Scientist: How does a small helical protein grip a surface that mixes exposed aromatic rings with acidic and basic side chains, much of it on loops? The target is an NTF2 fold immunity protein domain-containing protein from Pseudomonadota.

Target sequence: MENAKEILFKFFDEMYLWNKDAYQYTQENGFSSKTQKVLLSILEPIVKKFCTKKISDRISVKCSEIPKYDKNNLLLERTEEINKNKIAFYIRELNRSKSLYKYTLIYKNGVWLIDRKDWFVEFDNKWEKHYI

Starting minibinder: QDFYEQLDPEDQRILEPIQRVLSPEEFRELVERAARETPGRSPDRFVFALYELYKEFMEERERRRRRQ

Colleague: It has to cover greasy patches while satisfying the polar groups between them. All structures and outcomes here are computed, not measured. The starting design, our first baseline, has no reliable docked position.

Scientist: Is there any binding penalty from Q to R at position 12 and P to H at 17, in helix 2, with Y to F at 54, in helix 4?

Colleague: None; it's a large predicted bonus. The binder now docks with H17 against the target's F123, while R12 and F54 make no lasting contact. Removing proline may steady the helix, but no edit can take sole credit. This mutant becomes the baseline.

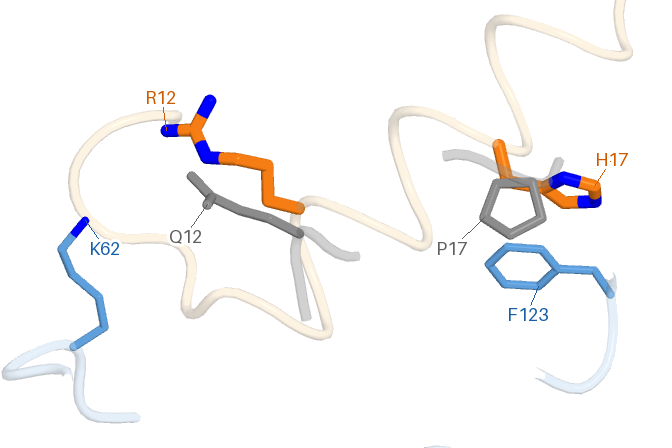
P to H at 17 and Q to R at 12 near target K62 and F123, with old side chains gray, new ones orange and target residues blue. In every panel, a dashed line is a polar contact in that particular model; the description keeps to bonds found in a majority of the models.

Scientist: Is it a worse binder after R to K at position 45, in helix 4?

Colleague: No, it's predicted to bind about the same. Lysine, also long and positive, keeps arginine's salt bridge to the target's E65 and its contact with I66. R45 stays.

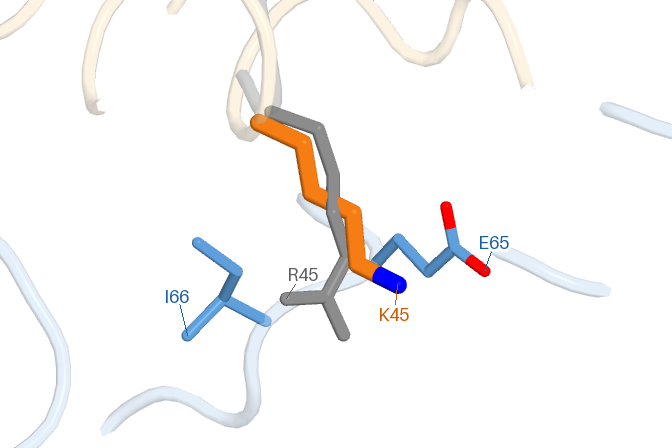
R to K at 45, with target E65 and I66.

Scientist: Do E to Q at position 10, S to P at loop position 42 and Y to W at 51 leave binding intact?

Colleague: No, they sharply impair predicted binding. Q10 keeps glutamate's hydrogen bonds to the target's S97, S99 and Y101, and W51 still meets S97. Proline loses serine's hydrogen bond to the target's E65, a possible cause, though the edits aren't separated.

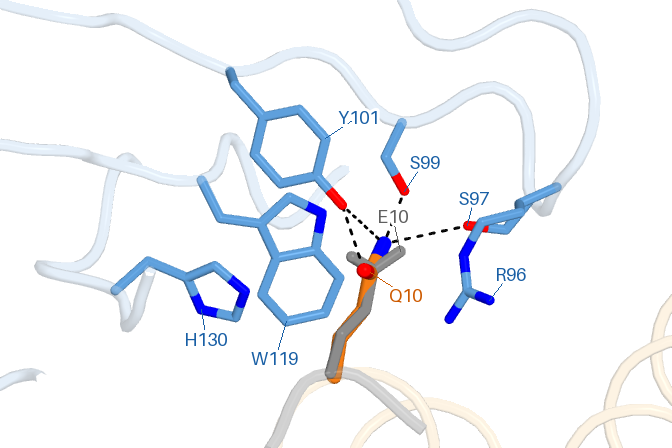
E to Q at 10, with target S97, S99, Y101 and W119.

Scientist: Any penalty from D to T at position 44, in helix 4?

Colleague: Yes, a large one in the model. Aspartate hydrogen-bonds to the backbone of the target's E65 and I66, whereas threonine only rests against S64. A carboxylate suits backbone NH groups, so an anchor is probably lost.

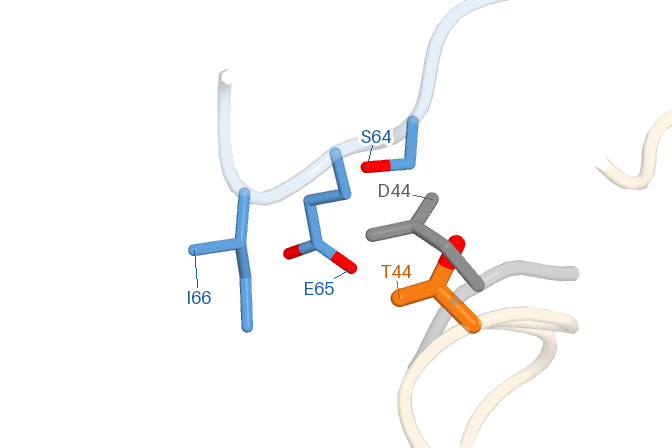
D to T at 44, with target S64, E65 and I66.

Scientist: Is binding worse after Q to N at position 6, L to Y at 7 and D to P at 44?

Colleague: Yes, it's predicted to be far worse, with no dependable docking. Previously Q6, in helix 1, lay against the target's F31, and loop residue L7 grazed K62. Proline cannot make aspartate's hydrogen bonds, but any of the edits could contribute.

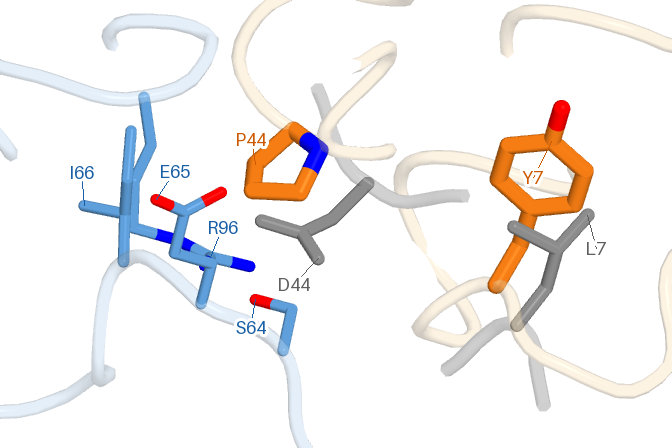
D to P at 44 and L to Y at 7, with target S64, E65, I66 and R96.

Scientist: Does S to D at position 42 leave binding intact?

Colleague: No, modelled binding falls steeply. Serine nestles against the target's Y23 and hydrogen-bonds to E65. Aspartate instead puts a negative charge beside that glutamate, and the binder's R41 and D44 lose bonds to E65 too, suggesting repulsion disturbs the whole patch.

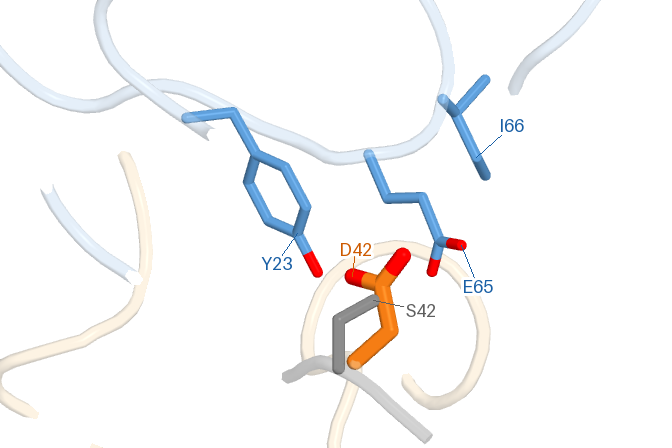
S to D at 42, with target Y23 and E65.

Scientist: Any penalty from F to T at position 48, in helix 4?

Colleague: None; it's a predicted bonus. Phenylalanine touched only the target's R96, while threonine meets I66 as well, and the binder's Y51 gains a hydrogen bond to target E122. Salt bridges from the binder's D11 and R41 go, but the smaller side chain may let the helix settle better. T48 joins the baseline.

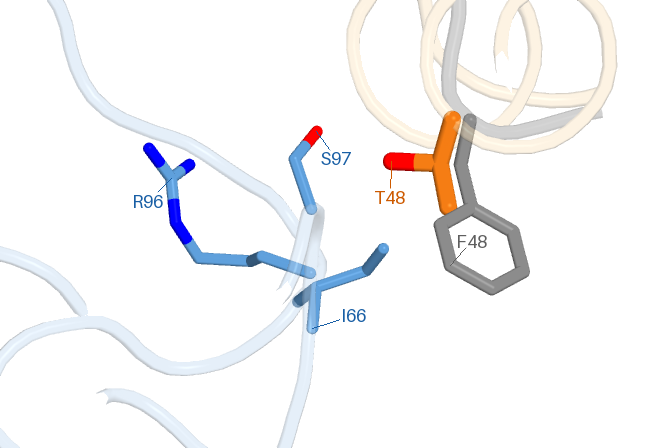
F to T at 48, with target I66, R96 and S97.

Scientist: Is it a worse binder after D to E at position 2, in helix 1?

Colleague: No, predicted binding is about the same. Aspartate had no lasting contact, and the longer glutamate reaches the backbone of the target's F31. A hydrogen bond at this edge may add little over one to water. D2 stays.

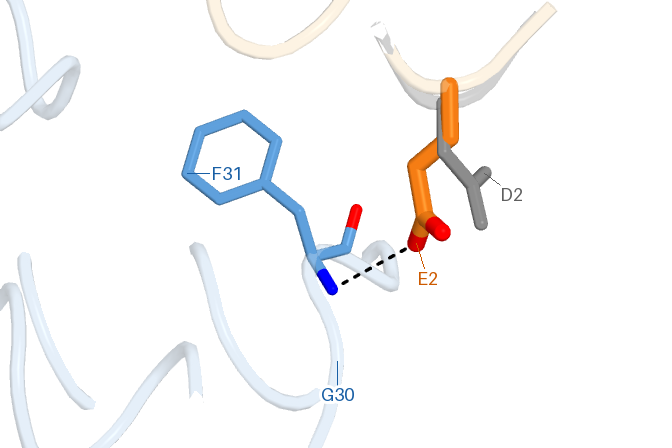
D to E at 2, with target G30 and F31.

Scientist: Does S to L at position 42 leave binding intact?

Colleague: No, the model has it badly impaired. Leucine touches the target's E65 but loses serine's hydrogen bond and its contact with Y23. Since aspartate also fares poorly, this spot seems to need a small, neutral hydrogen-bond donor.

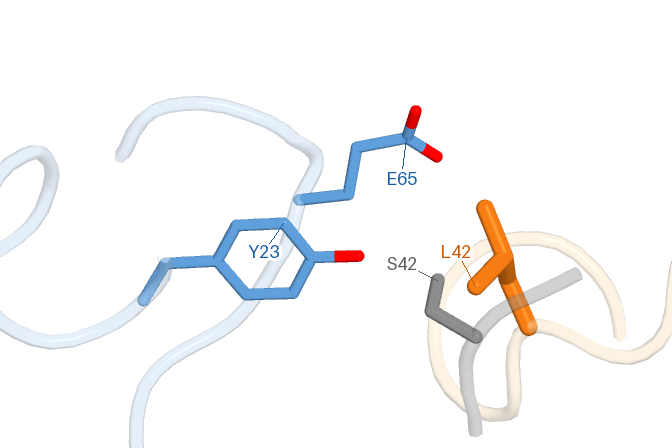
S to L at 42, with target Y23 and E65.

Scientist: Any penalty from Y to I at position 51, in helix 4?

Colleague: Yes, a heavy predicted penalty. Tyrosine spans the target's S97, E122 and F123, hydrogen-bonding to E122. Isoleucine keeps only S97, presumably because it lacks the reach and the hydroxyl.

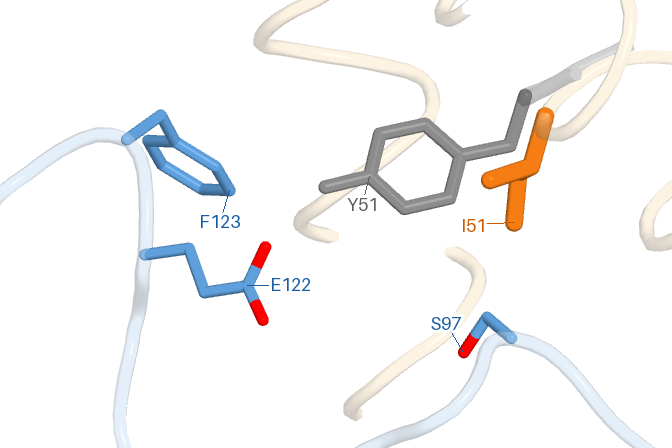
Y to I at 51, with target S97, E122 and F123.

Scientist: Is binding worse after E to A at position 5, Q to H at 6 and T to V at 48?

Colleague: No, it's expected to be about the same. Position 5 bonds to the target's K62 through its backbone, which alanine preserves, and H6 still meets F31. Valine, shaped much like threonine, keeps the target's R96 but loses I66. The baseline stands.

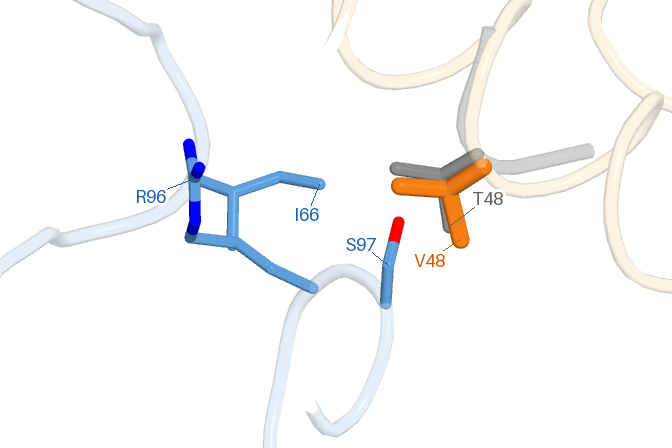
T to V at 48, with target I66, R96 and S97.

Scientist: Do D to L at position 11, R to Y at 13 and K to E at 55 leave binding intact?

Colleague: No, predicted binding drops greatly. In helix 2, R13 lies across the target's W119 and F123 and forms salt bridges with D124 and E128. Tyrosine keeps the ring contacts and hydrogen-bonds to D124, but loses the charge pairing, which may matter. L11 and E55, previously marginal positions, engage the target's S97 and K98 respectively, so new contacts are no guarantee.

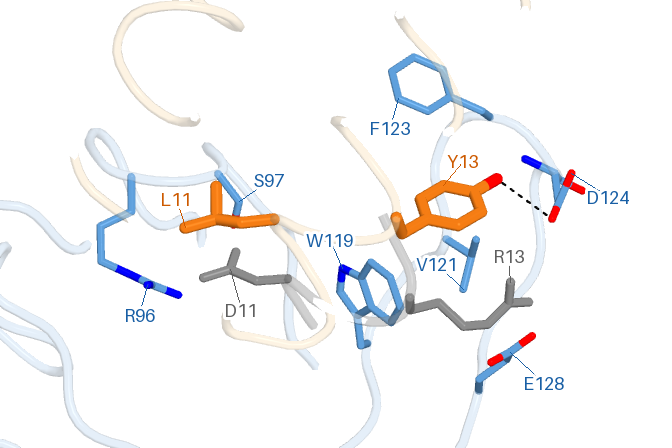
R to Y at 13 and D to L at 11, with target S97, W119, F123, D124 and E128.

Scientist: Any penalty from Y to S at position 51?

Colleague: Yes, a large computed one. Serine holds none of tyrosine's contacts with the target's S97, E122 and F123. A hydroxyl apparently isn't enough without the ring to carry it across.

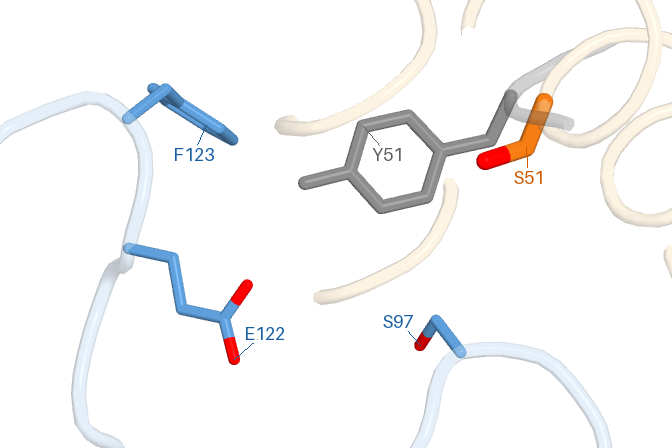
Y to S at 51, with target S97, E122 and F123.

Scientist: Is it a worse binder after E to R at position 5, Q to S at 6 and R to H at 45?

Colleague: Yes, it's predicted to bind worse. R5 loses the backbone bond to the target's K62, S6 leaves F31, and H45 trades the salt bridge with E65 for a hydrogen bond. Their individual costs can't be separated.

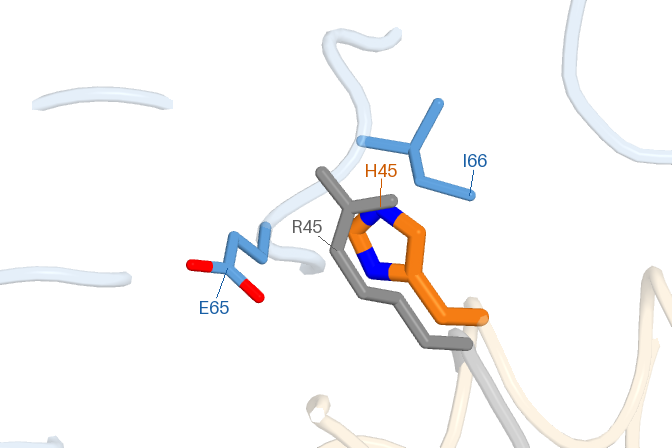
R to H at 45, with target E65 and I66.

Scientist: Do D to K at position 44, T to F at 48 and Y to W at 51 leave binding intact?

Colleague: No, predicted binding suffers severely, and no trustworthy complex emerges. Lysine cannot accept aspartate's hydrogen bonds from the target's backbone, phenylalanine reverses an earlier gain, and tryptophan lacks tyrosine's hydroxyl. All are plausible contributors.

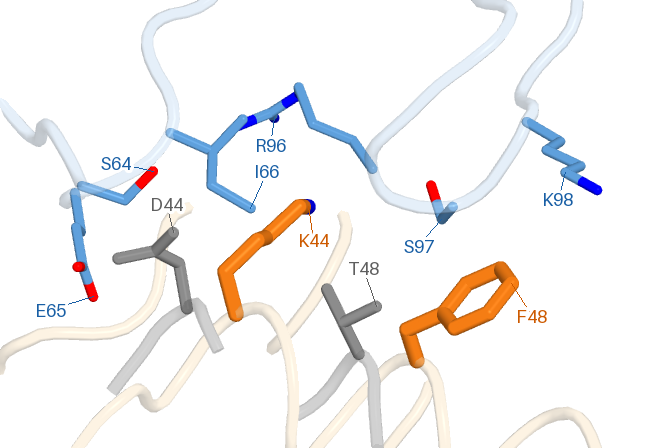
D to K at 44 and T to F at 48, with target E65, I66 and R96.

Scientist: Any penalty from R to V at position 45?

Colleague: None; the model shows a bonus. Valine gives up arginine's salt bridge but still fits against the target's E65 and I66. The binder's R41 now pairs with E65, and S42 adds hydrogen bonds to target Y23 and E65. A compact side chain may leave its neighbours room to engage. V45 joins the baseline.

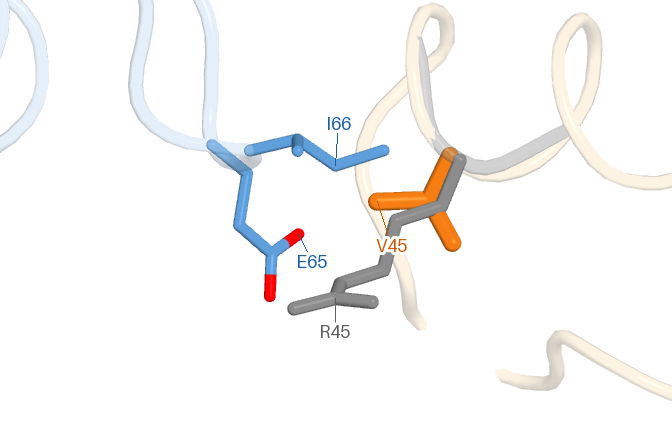
R to V at 45, with target E65 and I66.

Scientist: Is binding worse after L to K at position 7, S to N at 42 and D to Q at 44?

Colleague: Yes, far worse by prediction. K7 loses leucine's slight touch on the target's K62, and N42 merely brushes E65, without serine's hydrogen bonds. Q44 bonds to target S64 instead of the E65 and I66 backbone. The combined losses probably loosen this patch.

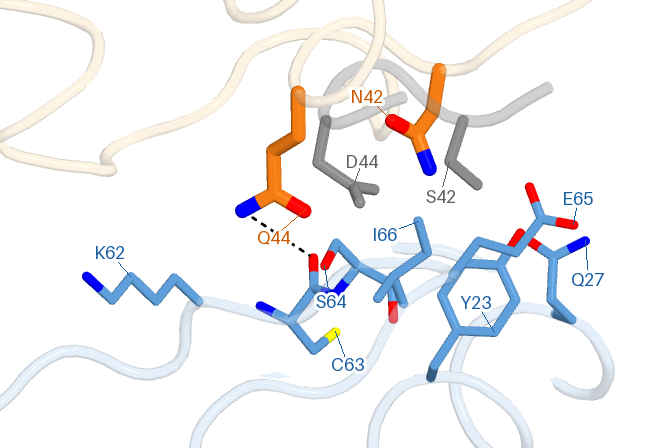
D to Q at 44 and S to N at 42, with target Y23, S64, E65 and I66.

Scientist: Does H to I at position 17 leave binding intact?

Colleague: No, it greatly impairs modelled binding. Isoleucine keeps histidine's contact with the target's F123 and adds V121, though the binder's R13 slips off F123. A flat ring may fit better, but the contacts don't clearly explain so large a drop.

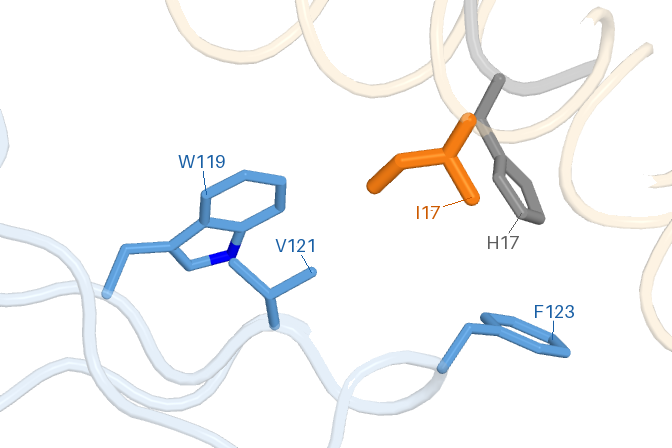
H to I at 17, with target W119, V121 and F123.

Scientist: Which design is best overall?

Colleague: The one carrying R12, H17, V45, T48 and F54. It docks confidently and is predicted to bind far better than the start.

Final sequence: QDFYEQLDPEDRRILEHIQRVLSPEEFRELVERAARETPGRSPDVFVTALYELFKEFMEERERRRRRQ

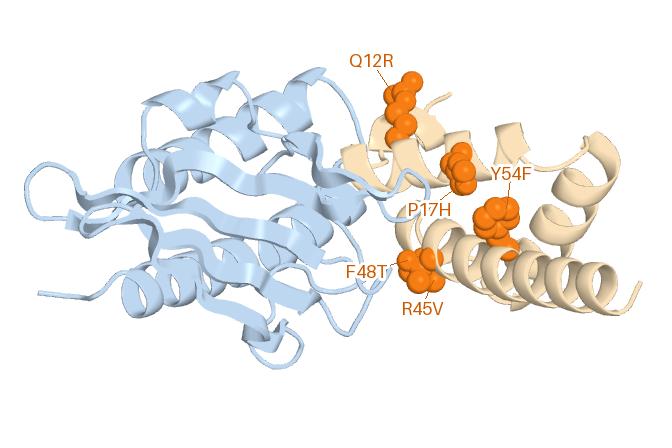
The final complex, with the target pale blue, the binder pale orange and side chains that differ from the start as orange spheres.

Scientist: What does this target want from a binder?

Colleague: Around the target's E65 and I66, the predictions favor small, polar serine at binder position 42, backbone-binding aspartate at 44, and compact side chains at 45 and 48. They also favor histidine at 17 against the target's F123, and tyrosine at 51, although its only steady contact in the final model is target S97. The binder's E10 and R13 pair with target R96 and with D124 and E128 respectively, and both lie against W119, but neither is edited alone. The predictions argue against acid or bulk at 42, replacing D44, phenylalanine at 48, isoleucine at 17 and shrinking Y51.